# Substitutions at the interface between a minibinder and RNase HI

The starting design was a helical minibinder of 73 residues, modelled with its third helix lying against RNase HI from Bacteroidota, an enzyme that cleaves the RNA strand of RNA–DNA hybrids. All structures and outcomes described here were computed, not measured.

Target sequence: MKGEICASSPPTGGVRGLFIDGSVNNHLKVGYGAALLLSENEYSLLNLKERIVIQKFVDTSSTKLELQTFIWAIEELVDSAQKVVIYTDSQNIIGLPGRRKTLEENDFHSKKGKLLNHHALYLEFFEVLDSIDCEFVKVKGHKVGRDKDFIDDIFSMVDRAARKAIRDLN

Starting binder sequence: MTPNERVEWYLATAAFTPEEREQLRPIAERTFRLVDRLERAGYDPEIAEEVGILVRRIEFLAKIANARAAAAQ

Computed backbone of the complex, before any changes:
């Protein structure tokens, strides 16, 4: 993996694309993860929005939800033998593999010797990451007209689905 | 140019397989129908947005097809 790949580049060689996003209501501590998995021949389907899968998470936060959504989406949607490109706007998720060595060397403990609050999610994240052949592509928000690409359009559909789930909660 | 001729011309600009052309035909047909509606009835922001999405989808798939064809050479 050569650092961050250009967010709007097409997948290489017919690789599956997994689009993940989430939305949280910080007051209620409720969030929804949204995911869409597309194989090479599915990008031409007219019904992409109908294929988005939603999962509710309770007692969560923005950072916790990002981990929960990644783990859930892979376990729910991705067969372990398939290569997948993971599209996300979360720098925390994309950067987490680079923090792995430090986390493992400290046995997931803080500098005060306490186990990190989300240590179980970090362990599960790395277990899931090891079980698949993947690469991350960061999707950047707020693109306009000529800078947009179909990957941006798909991600927007997933983002809107997560946000709609939060709005419909109330 | 007839509606069918526009679709065939449009899809012929990339290295799509026959199967890909068949899958993309309804997308290209819808694209041109919506463009024609914008020309007849004037600007509609929802229709213009949908045209943009459809065109970007075809462009994305064209890039994949062309890259595949280039790699095979």
């Amino acid at each position: 993996m050569k650092g961050e790949i250009c967010a709007s580049s097409p997948p290489t060689g017919g690789v599956r694309g997994l689009f993940i996003d989430g939305s949280v209501n910080n007051h209620l501590k409720v969030g929804y993860g949204a995911a869409l998995l597309l194989s090479e021949n599915e990008y031409s389907l007219l019904n992409l929005k109908e294929r988005i899968v939603i999962q509710k998470f309770v007692d969560t936060s923005s950072t916790k939800l990002e981990l929960q959504t990644f783990i859930w989406a892979i376990e729910e949607l991705v067969d372990s033998a398939q290569k997948v490109v993971i599209y996300t706007d979360s720098q925390n998720i994309i950067g987490l593999p680079g923090r792995r060595k430090t986390l493992e060397e400290n046995d997931f403990h803080s500098k005060k010797g306490k186990l990190l609050n989300h240590h179980a999610l970090y362990l599960e994240f790395f277990e899931v990451l090891d079980s698949i052949d993947c690469e991350f592509v960061k999707v950047k928000g707020h693109k306009v007209g000529r800078d947009k690409d179909f990957i941006d359009d798909i991600f927007s559909m997933v983002d809107r689905a997560a946000r709609k789930a939060i709005r419909d909660l109330n | 140019m007839t509606p069918n001729e526009r679709v065939e011309w449009y899809l012929a600009t990339a290295a799509f397989t026959p199967e890909e052309r068949e899958q993309l035909r309804p997308i290209a047909e819808r694209t041109f129908r919506l463009v024609d509606r914008l020309e007849r009835a004037g600007y509609d922001p929802e229709i213009a947005e949908e045209v943009g999405i459809l065109v970007r989808r075809i462009e994305f798939l064209a890039k994949i097809a062309n890259a595949r064809a280039a790699a095979a050479q």

In the middle of helix 3, the binder's Ile53, Arg56, Arg57 and Phe60 met a target surface formed around Tyr43, Phe150 and Asp153. On either side, binder Glu49 and Arg68 made salt bridges with target Arg160 and Glu40, respectively, while binder Lys63 and Ile64 rested on target Pro10. From helix 2, Ile27 reached the target loop bearing Ser44 and Leu46. Each variant was made from the best design so far, called the working design, and compared with it.

1. Our model estimated that I53Y + R57Q boosted binding greatly. On helix 3, Ile53 had touched only target Asp153, whereas the larger tyrosine also reached the hydrophobic Phe150 and Met157. Gln57 did what arginine had done with a shorter, uncharged side chain, hydrogen bonding to the target backbone at Tyr43 and Leu45 and lying against Phe150. Because the substitutions came together, neither could be credited alone. Both entered the working design.

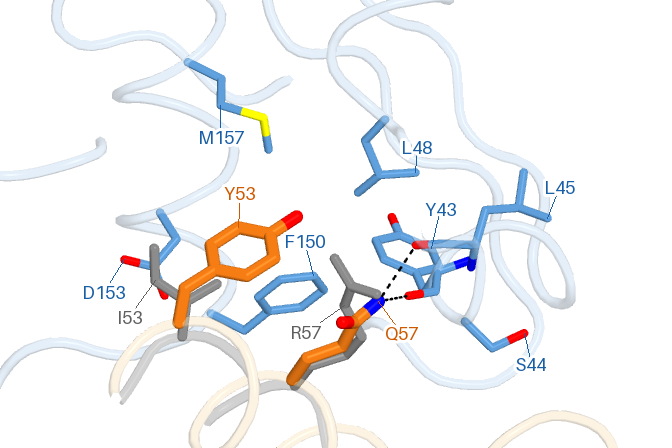
I53Y + R57Q near target Tyr43, Leu45, Phe150, Asp153 and Met157, with old side chains in gray, new ones in orange and target residues in blue. The close-ups each come from a single predicted structure, whose polar contacts are dashed; the text counts only contacts that most of the models share.

2. Think of Q57Y as a severe downgrade to predicted binding. Gln57 had bonded to the backbone of target Tyr43 and Leu45, but with tyrosine the binder could not be placed reliably. A rigid ring probably could not approach those backbone groups as a slender, flexible amide did. Glutamine stayed.

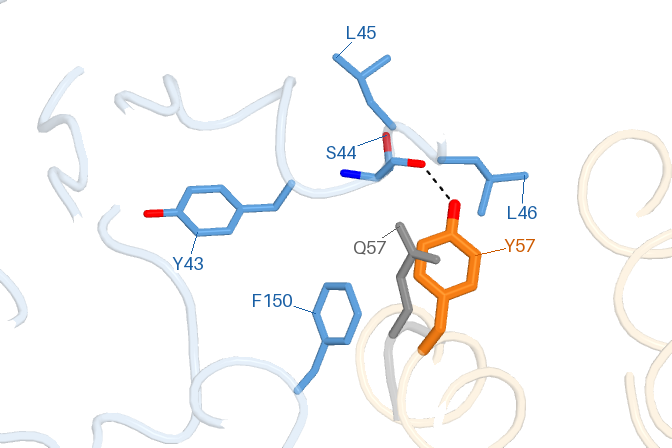
Q57Y beside target Tyr43, Ser44, Leu45, Leu46 and Phe150.

3. The R56Y variant was predicted to leave the binder far less able to bind the target. Arg56, on helix 3, had stretched along target Lys148, Asp149 and Phe150 and formed a salt bridge with Asp153. The variant gave no dependable model of the complex. Tyrosine cannot form that salt bridge, whose value apparently outweighed any repulsion between arginine and the nearby Lys148. Arg56 was retained.

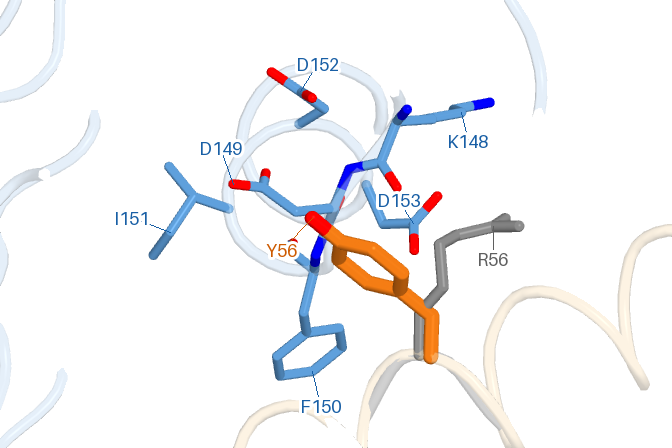
R56Y laid onto the working design's pose, near target Lys148, Asp149, Phe150 and Asp153.

4. Computed binding after I64R was stronger. In the working design, Ile64, toward the end of helix 3, had only grazed target Thr12 and Gly13. Arginine lay against target Glu40 and hydrogen bonded to its backbone. The gain plausibly came from a long side chain with a polar tip, which could reach an acceptor that isoleucine had no means of using. I64R was carried forward.

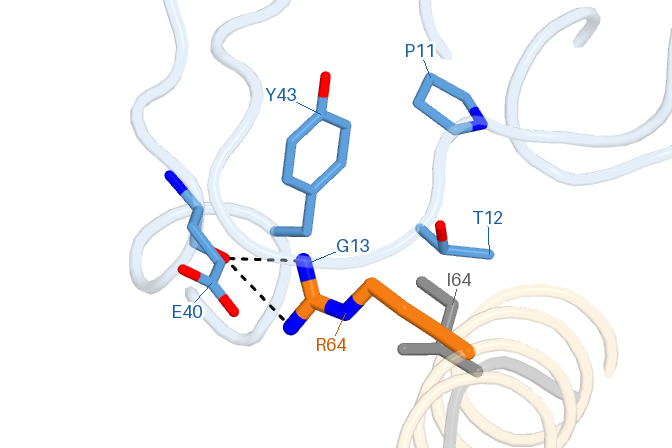
I64R with target Thr12, Gly13, Glu40 and Tyr43.

5. In summary, the prediction for R30W + L61T + R64W was a major setback. Binder Arg30 had brushed target Leu46, Leu61 had rested on target Tyr43 and Ser44, and Arg64 had bonded to target Glu40. No trustworthy bound arrangement emerged for the variant. Replacing that arginine or shortening the leucine could each have been costly, but the effects could not be separated. None of the substitutions was kept.

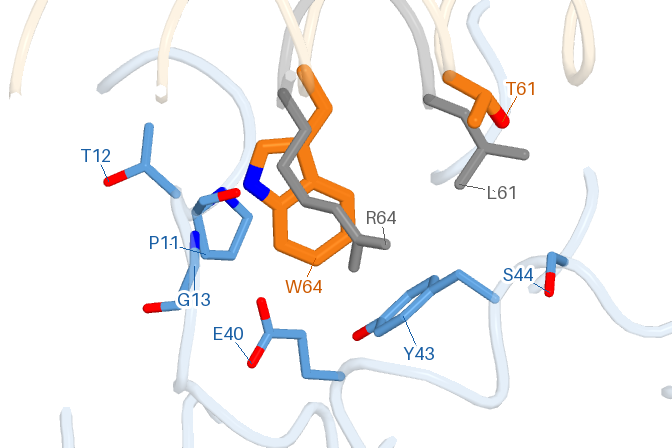
L61T + R64W superimposed on the working design's pose, near target Gly13, Glu40, Tyr43 and Ser44.

6. Binding to the target after I27V was tentatively predicted to be unchanged. Valine, one carbon smaller, kept the contact from helix 2 to target Leu46 but gave up Ser44. Binder Arg30 meanwhile settled against Leu46, perhaps offsetting the loss. The working design kept Ile27.

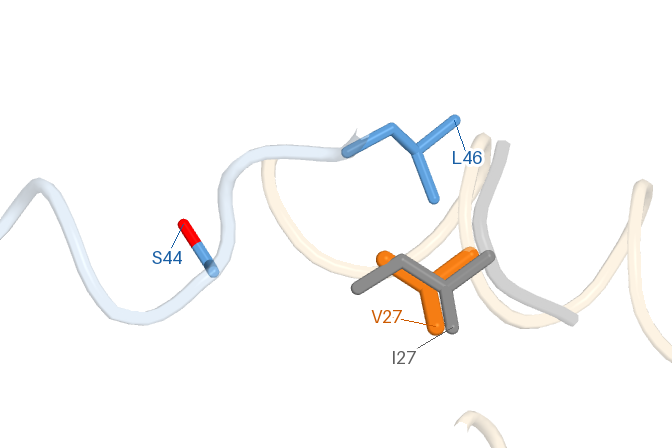
I27V opposite target Ser44 and Leu46.

7. Our model estimated that P26I + Q57W diminished binding sharply. Position 26, on helix 2, hardly met target Leu46 as either residue. Trp57 touched target Pro10, Tyr43, Ser44 and Phe150 and hydrogen bonded to Ser44, but glutamine's backbone bonds were gone and the binder shifted. Its Arg30 gained target Leu46, and its Glu46 gained target Lys49 and Arg160. However, its Ile27 left Leu46, and its Phe60 left Tyr43 and Ile151. The new contacts seemed a poor exchange for the old, and the variant was set aside.

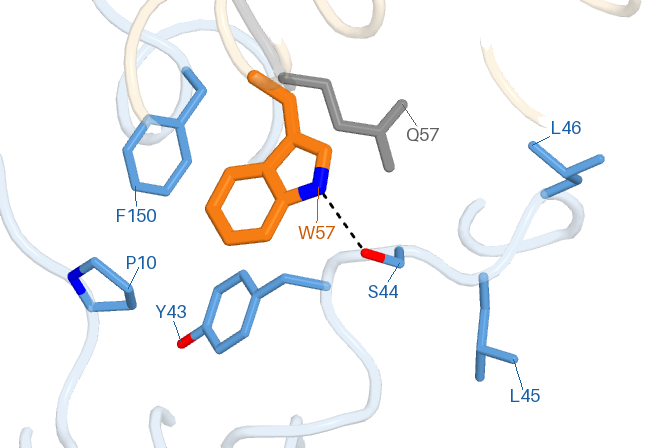
Q57W among target Pro10, Tyr43, Ser44 and Phe150.

8. Think of E8R as a neutral substitution for predicted binding. Position 8 lay on helix 1, and neither glutamate nor arginine made a lasting contact with the target, which probably explained why even a charge reversal mattered so little. Glu8 remained.

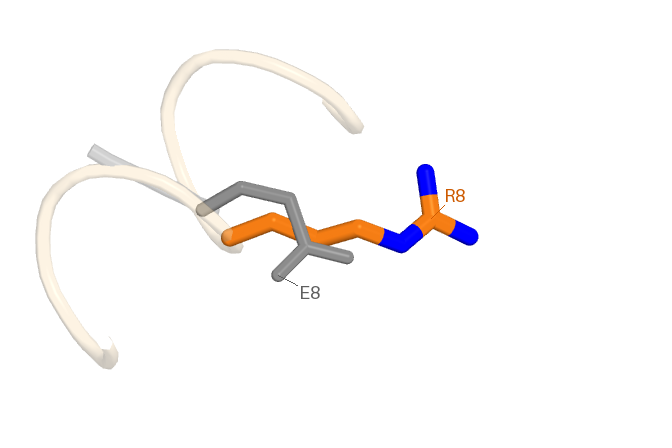
E8R, with no target residue close enough to be drawn.

9. The W9H variant was expected to leave the binder about as able to bind the target as before. Neither the large indole nor the smaller imidazole engaged the target steadily from helix 1, so the exchange had little to disturb at the interface. Trp9 was kept.

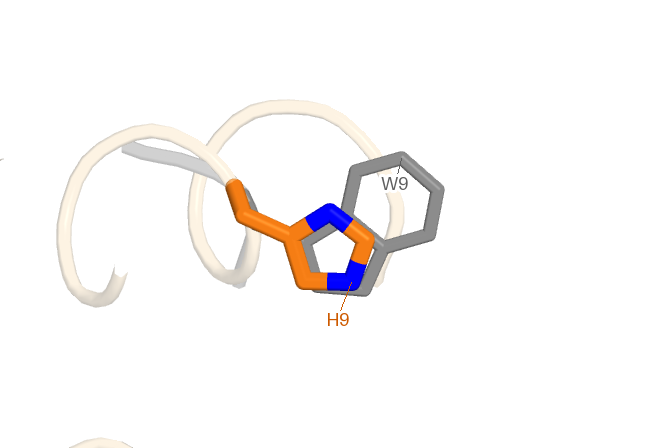
W9H on the binder, with no target residue within drawing range.

10. Modelled binding after Q23V + I27L + E49I was much weaker. On helix 2, Gln23 had skimmed target Ser44, and Ile27 had sat against Ser44 and Leu46. Glu49, on helix 3, had no persistent target partner in the working design. The variant could not be positioned with confidence, and these modest contacts did not explain so large a loss. The working design stood.

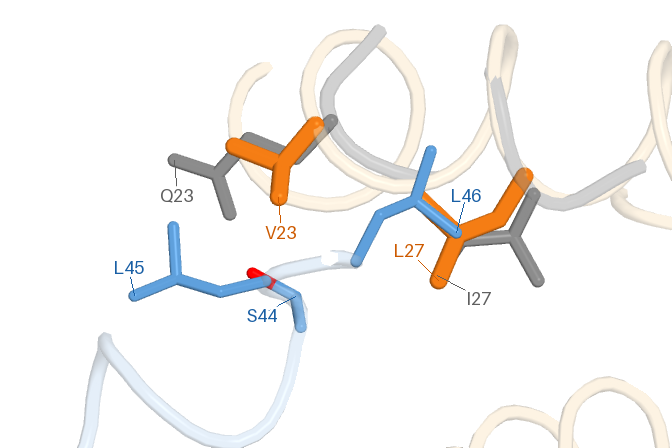
Q23V + I27L overlaid on the working design's pose, beside target Ser44, Leu45 and Leu46.

11. The prediction for R6K amounted to a neutral change. The substitution preserved a positive charge on helix 1, at a site where neither side chain held a steady contact with the target. It was not adopted.

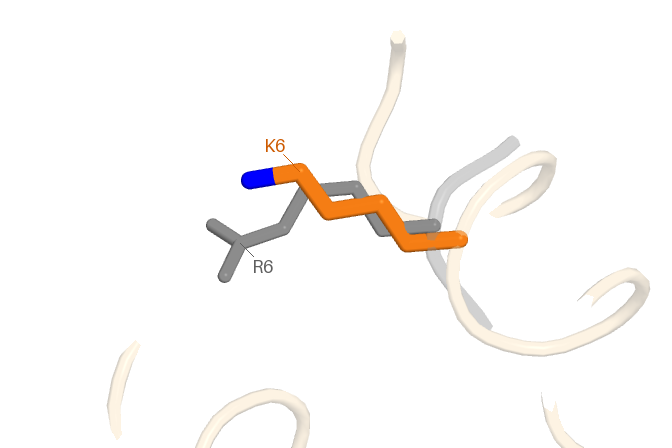
R6K, with no target residue near enough to appear.

12. Binding to the target after R30F + R56D was, by prediction, greatly reduced. Binder Arg30 had made only glancing contact with target Leu46, whereas Arg56 had paired with target Asp153. The variant had no reliable bound position. Aspartate at 56 would remove the salt bridge and bring negative charge close to target Asp149 and Asp153. This made it the likelier cause, in keeping with R56Y, although R30F was not tested alone. Both arginines stayed.

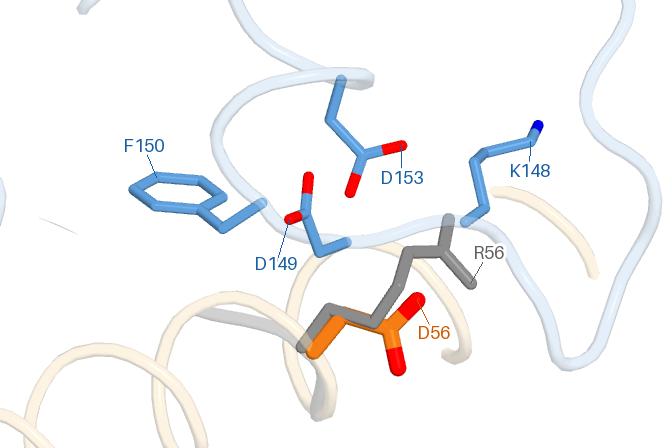
R56D placed on the working design's pose, near target Lys148, Asp149, Phe150 and Asp153.

13. Our model estimated that Q57W alone diminished binding severely. Tryptophan again traded the bonds to the backbone of target Tyr43 and Leu45 for a bond to Ser44 and broader packing. The same shift followed, drawing binder Phe60 off target Tyr43 and Ile151. Q57W was therefore sufficient to account for variant 7. Together with Q57Y, this suggested that the site could not accommodate a bulky ring, and Gln57 was retained.

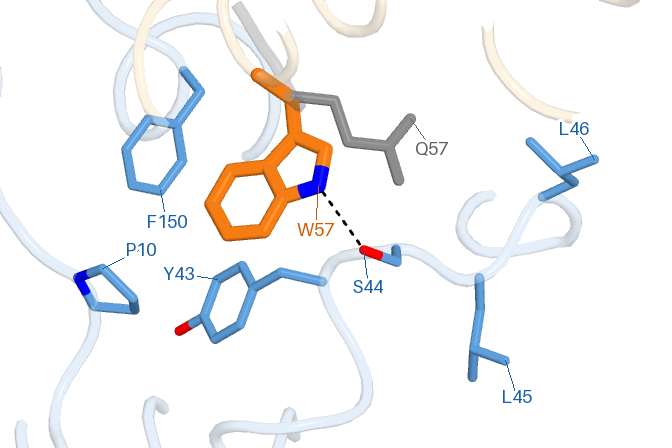
Q57W with target Pro10, Tyr43, Ser44, Leu45 and Phe150.

14. Think of F60M as a large downgrade to modelled binding. From helix 3, Phe60 had spanned a hydrophobic patch made of target Pro10, Tyr43, Phe150 and Ile151. Methionine reached only Pro10 and Phe150. Its neighbours were affected too: binder Arg56, Leu61 and Arg64 lost their packing against target Phe150, Tyr43 and Glu40, respectively, although Arg56 gained packing against Asp153. The broad, rigid ring appeared to help seat this whole stretch of helix, and it was kept.

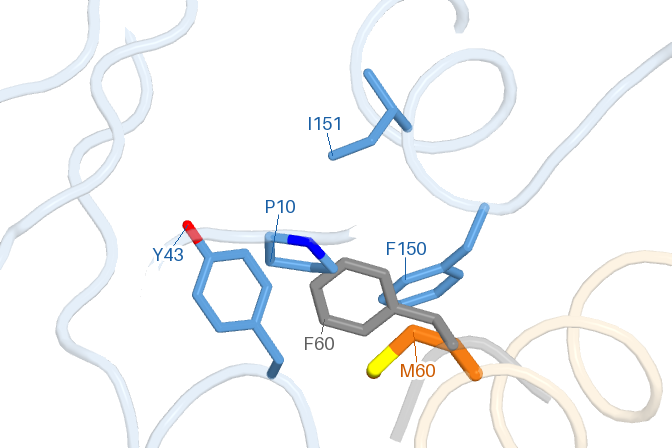
F60M facing target Pro10, Tyr43, Phe150 and Ile151.

15. The Y53M + L61M variant was predicted to bind about as well as the working design. Met53 covered target Phe150, Asp153 and Met157 as tyrosine had, and Met61 took over leucine's contacts with target Tyr43 and Ser44. Binder Arg64 also came to touch target Gly13. These helix 3 sites seemed to need nonpolar bulk more than one exact shape. Neither substitution was carried forward.

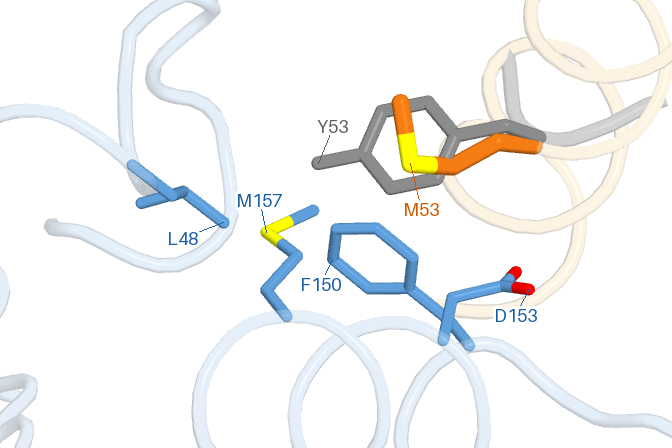
Y53M near target Leu48, Phe150, Asp153 and Met157.

16. Predicted binding after F60L was far weaker. Where phenylalanine had bridged target Pro10, Tyr43, Phe150 and Ile151, leucine yielded no convincing complex. With methionine also falling short, hydrophobicity alone appeared insufficient, and the patch probably called for the size and flat face of an aromatic ring. Phe60 remained.

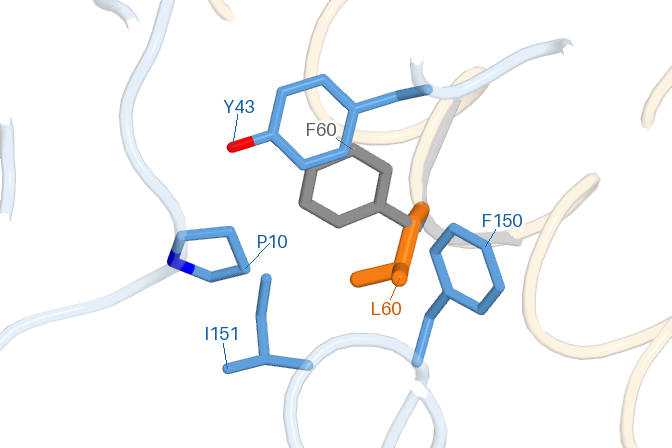
F60L laid onto the working design's pose, with target Pro10, Tyr43, Phe150 and Ile151.

17. In summary, I27F + Y53N + A67L was a large computed setback. Binder Ile27 had fitted against target Ser44 and Leu46, Tyr53 had covered target Phe150, Asp153 and Met157, and Ala67 had scarcely reached target Thr12. The variant's placement was too uncertain to interpret. Phenylalanine may have crowded the loop, or the small, polar asparagine may have given up nonpolar packing, but no cause was isolated. The variant was discarded.

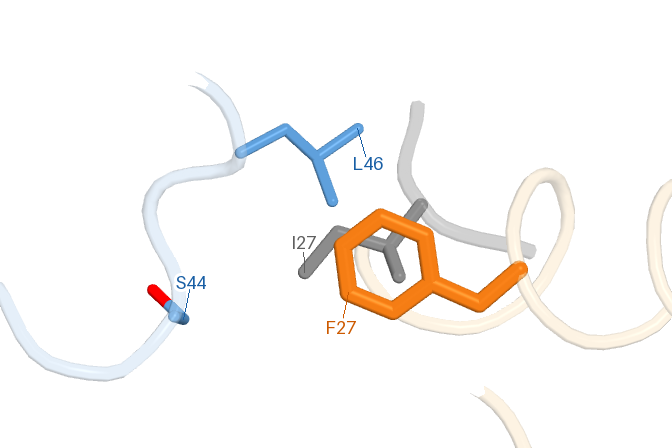
I27F next to target Ser44 and Leu46.

18. Binding to the target after A12E + I27V + Y53I was tentatively predicted to be improved. Position 12, on helix 1, had no steady target contact before or after. Val27 again kept target Leu46 and released Ser44, while binder Arg30 closed onto Leu46. Ile53, the starting residue restored, touched target Phe150 and Asp153 but not Met157. These contacts did not explain the gain, and I27V alone had been neutral, so the credit belonged to the combination. All three substitutions were adopted.

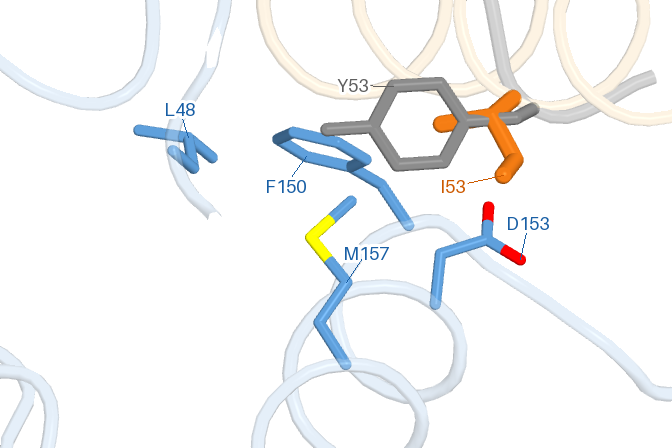
Y53I beside target Leu48, Phe150, Asp153 and Met157.

Variant 18 was the best design overall, with this sequence: MTPNERVEWYLETAAFTPEEREQLRPVAERTFRLVDRLERAGYDPEIAEEVGILVRQIEFLAKRANARAAAAQ

It differed from the start by A12E + I27V + R57Q + I64R. Its predicted binding was far better than that of the starting design, and its interface was modelled with confidence.

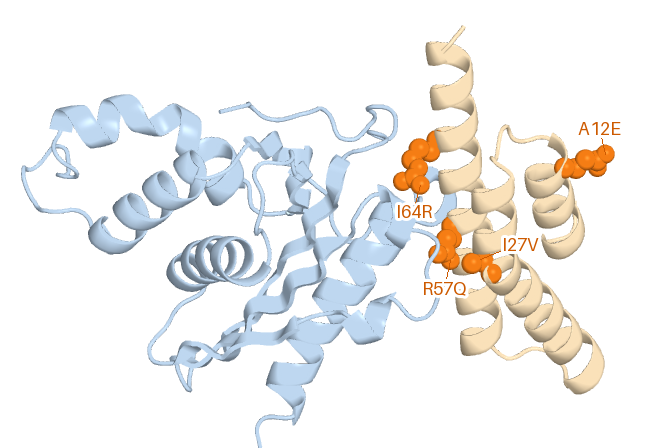
The final complex, with the target in pale blue, the binder in pale orange and side chains that differ from the start as orange spheres.

For this target, the predictions favored an interface carried by binder positions 56, 57 and 60, all gathered around target Phe150. They favored arginine at 56 to pair with target Asp153, a slender hydrogen bonding side chain such as glutamine at 57 for the backbone of target Tyr43 and Leu45, and phenylalanine at 60 to span target Tyr43, Phe150 and Ile151. Arginine at 64 usefully extended the interface to the backbone of target Glu40.

Around this core there was more latitude. Isoleucine, tyrosine or methionine served at binder position 53, leucine or methionine at 61, and isoleucine or valine at 27, while single substitutions on helix 1 made little difference. Binder Arg30 and Glu49 met target Leu46 and Arg160 in the final design, though neither was tested alone. The predictions argued most clearly against replacing Arg56 with tyrosine or, probably, an acid, against putting a bulky ring at 57, and against exchanging the ring of Phe60 for an aliphatic side chain.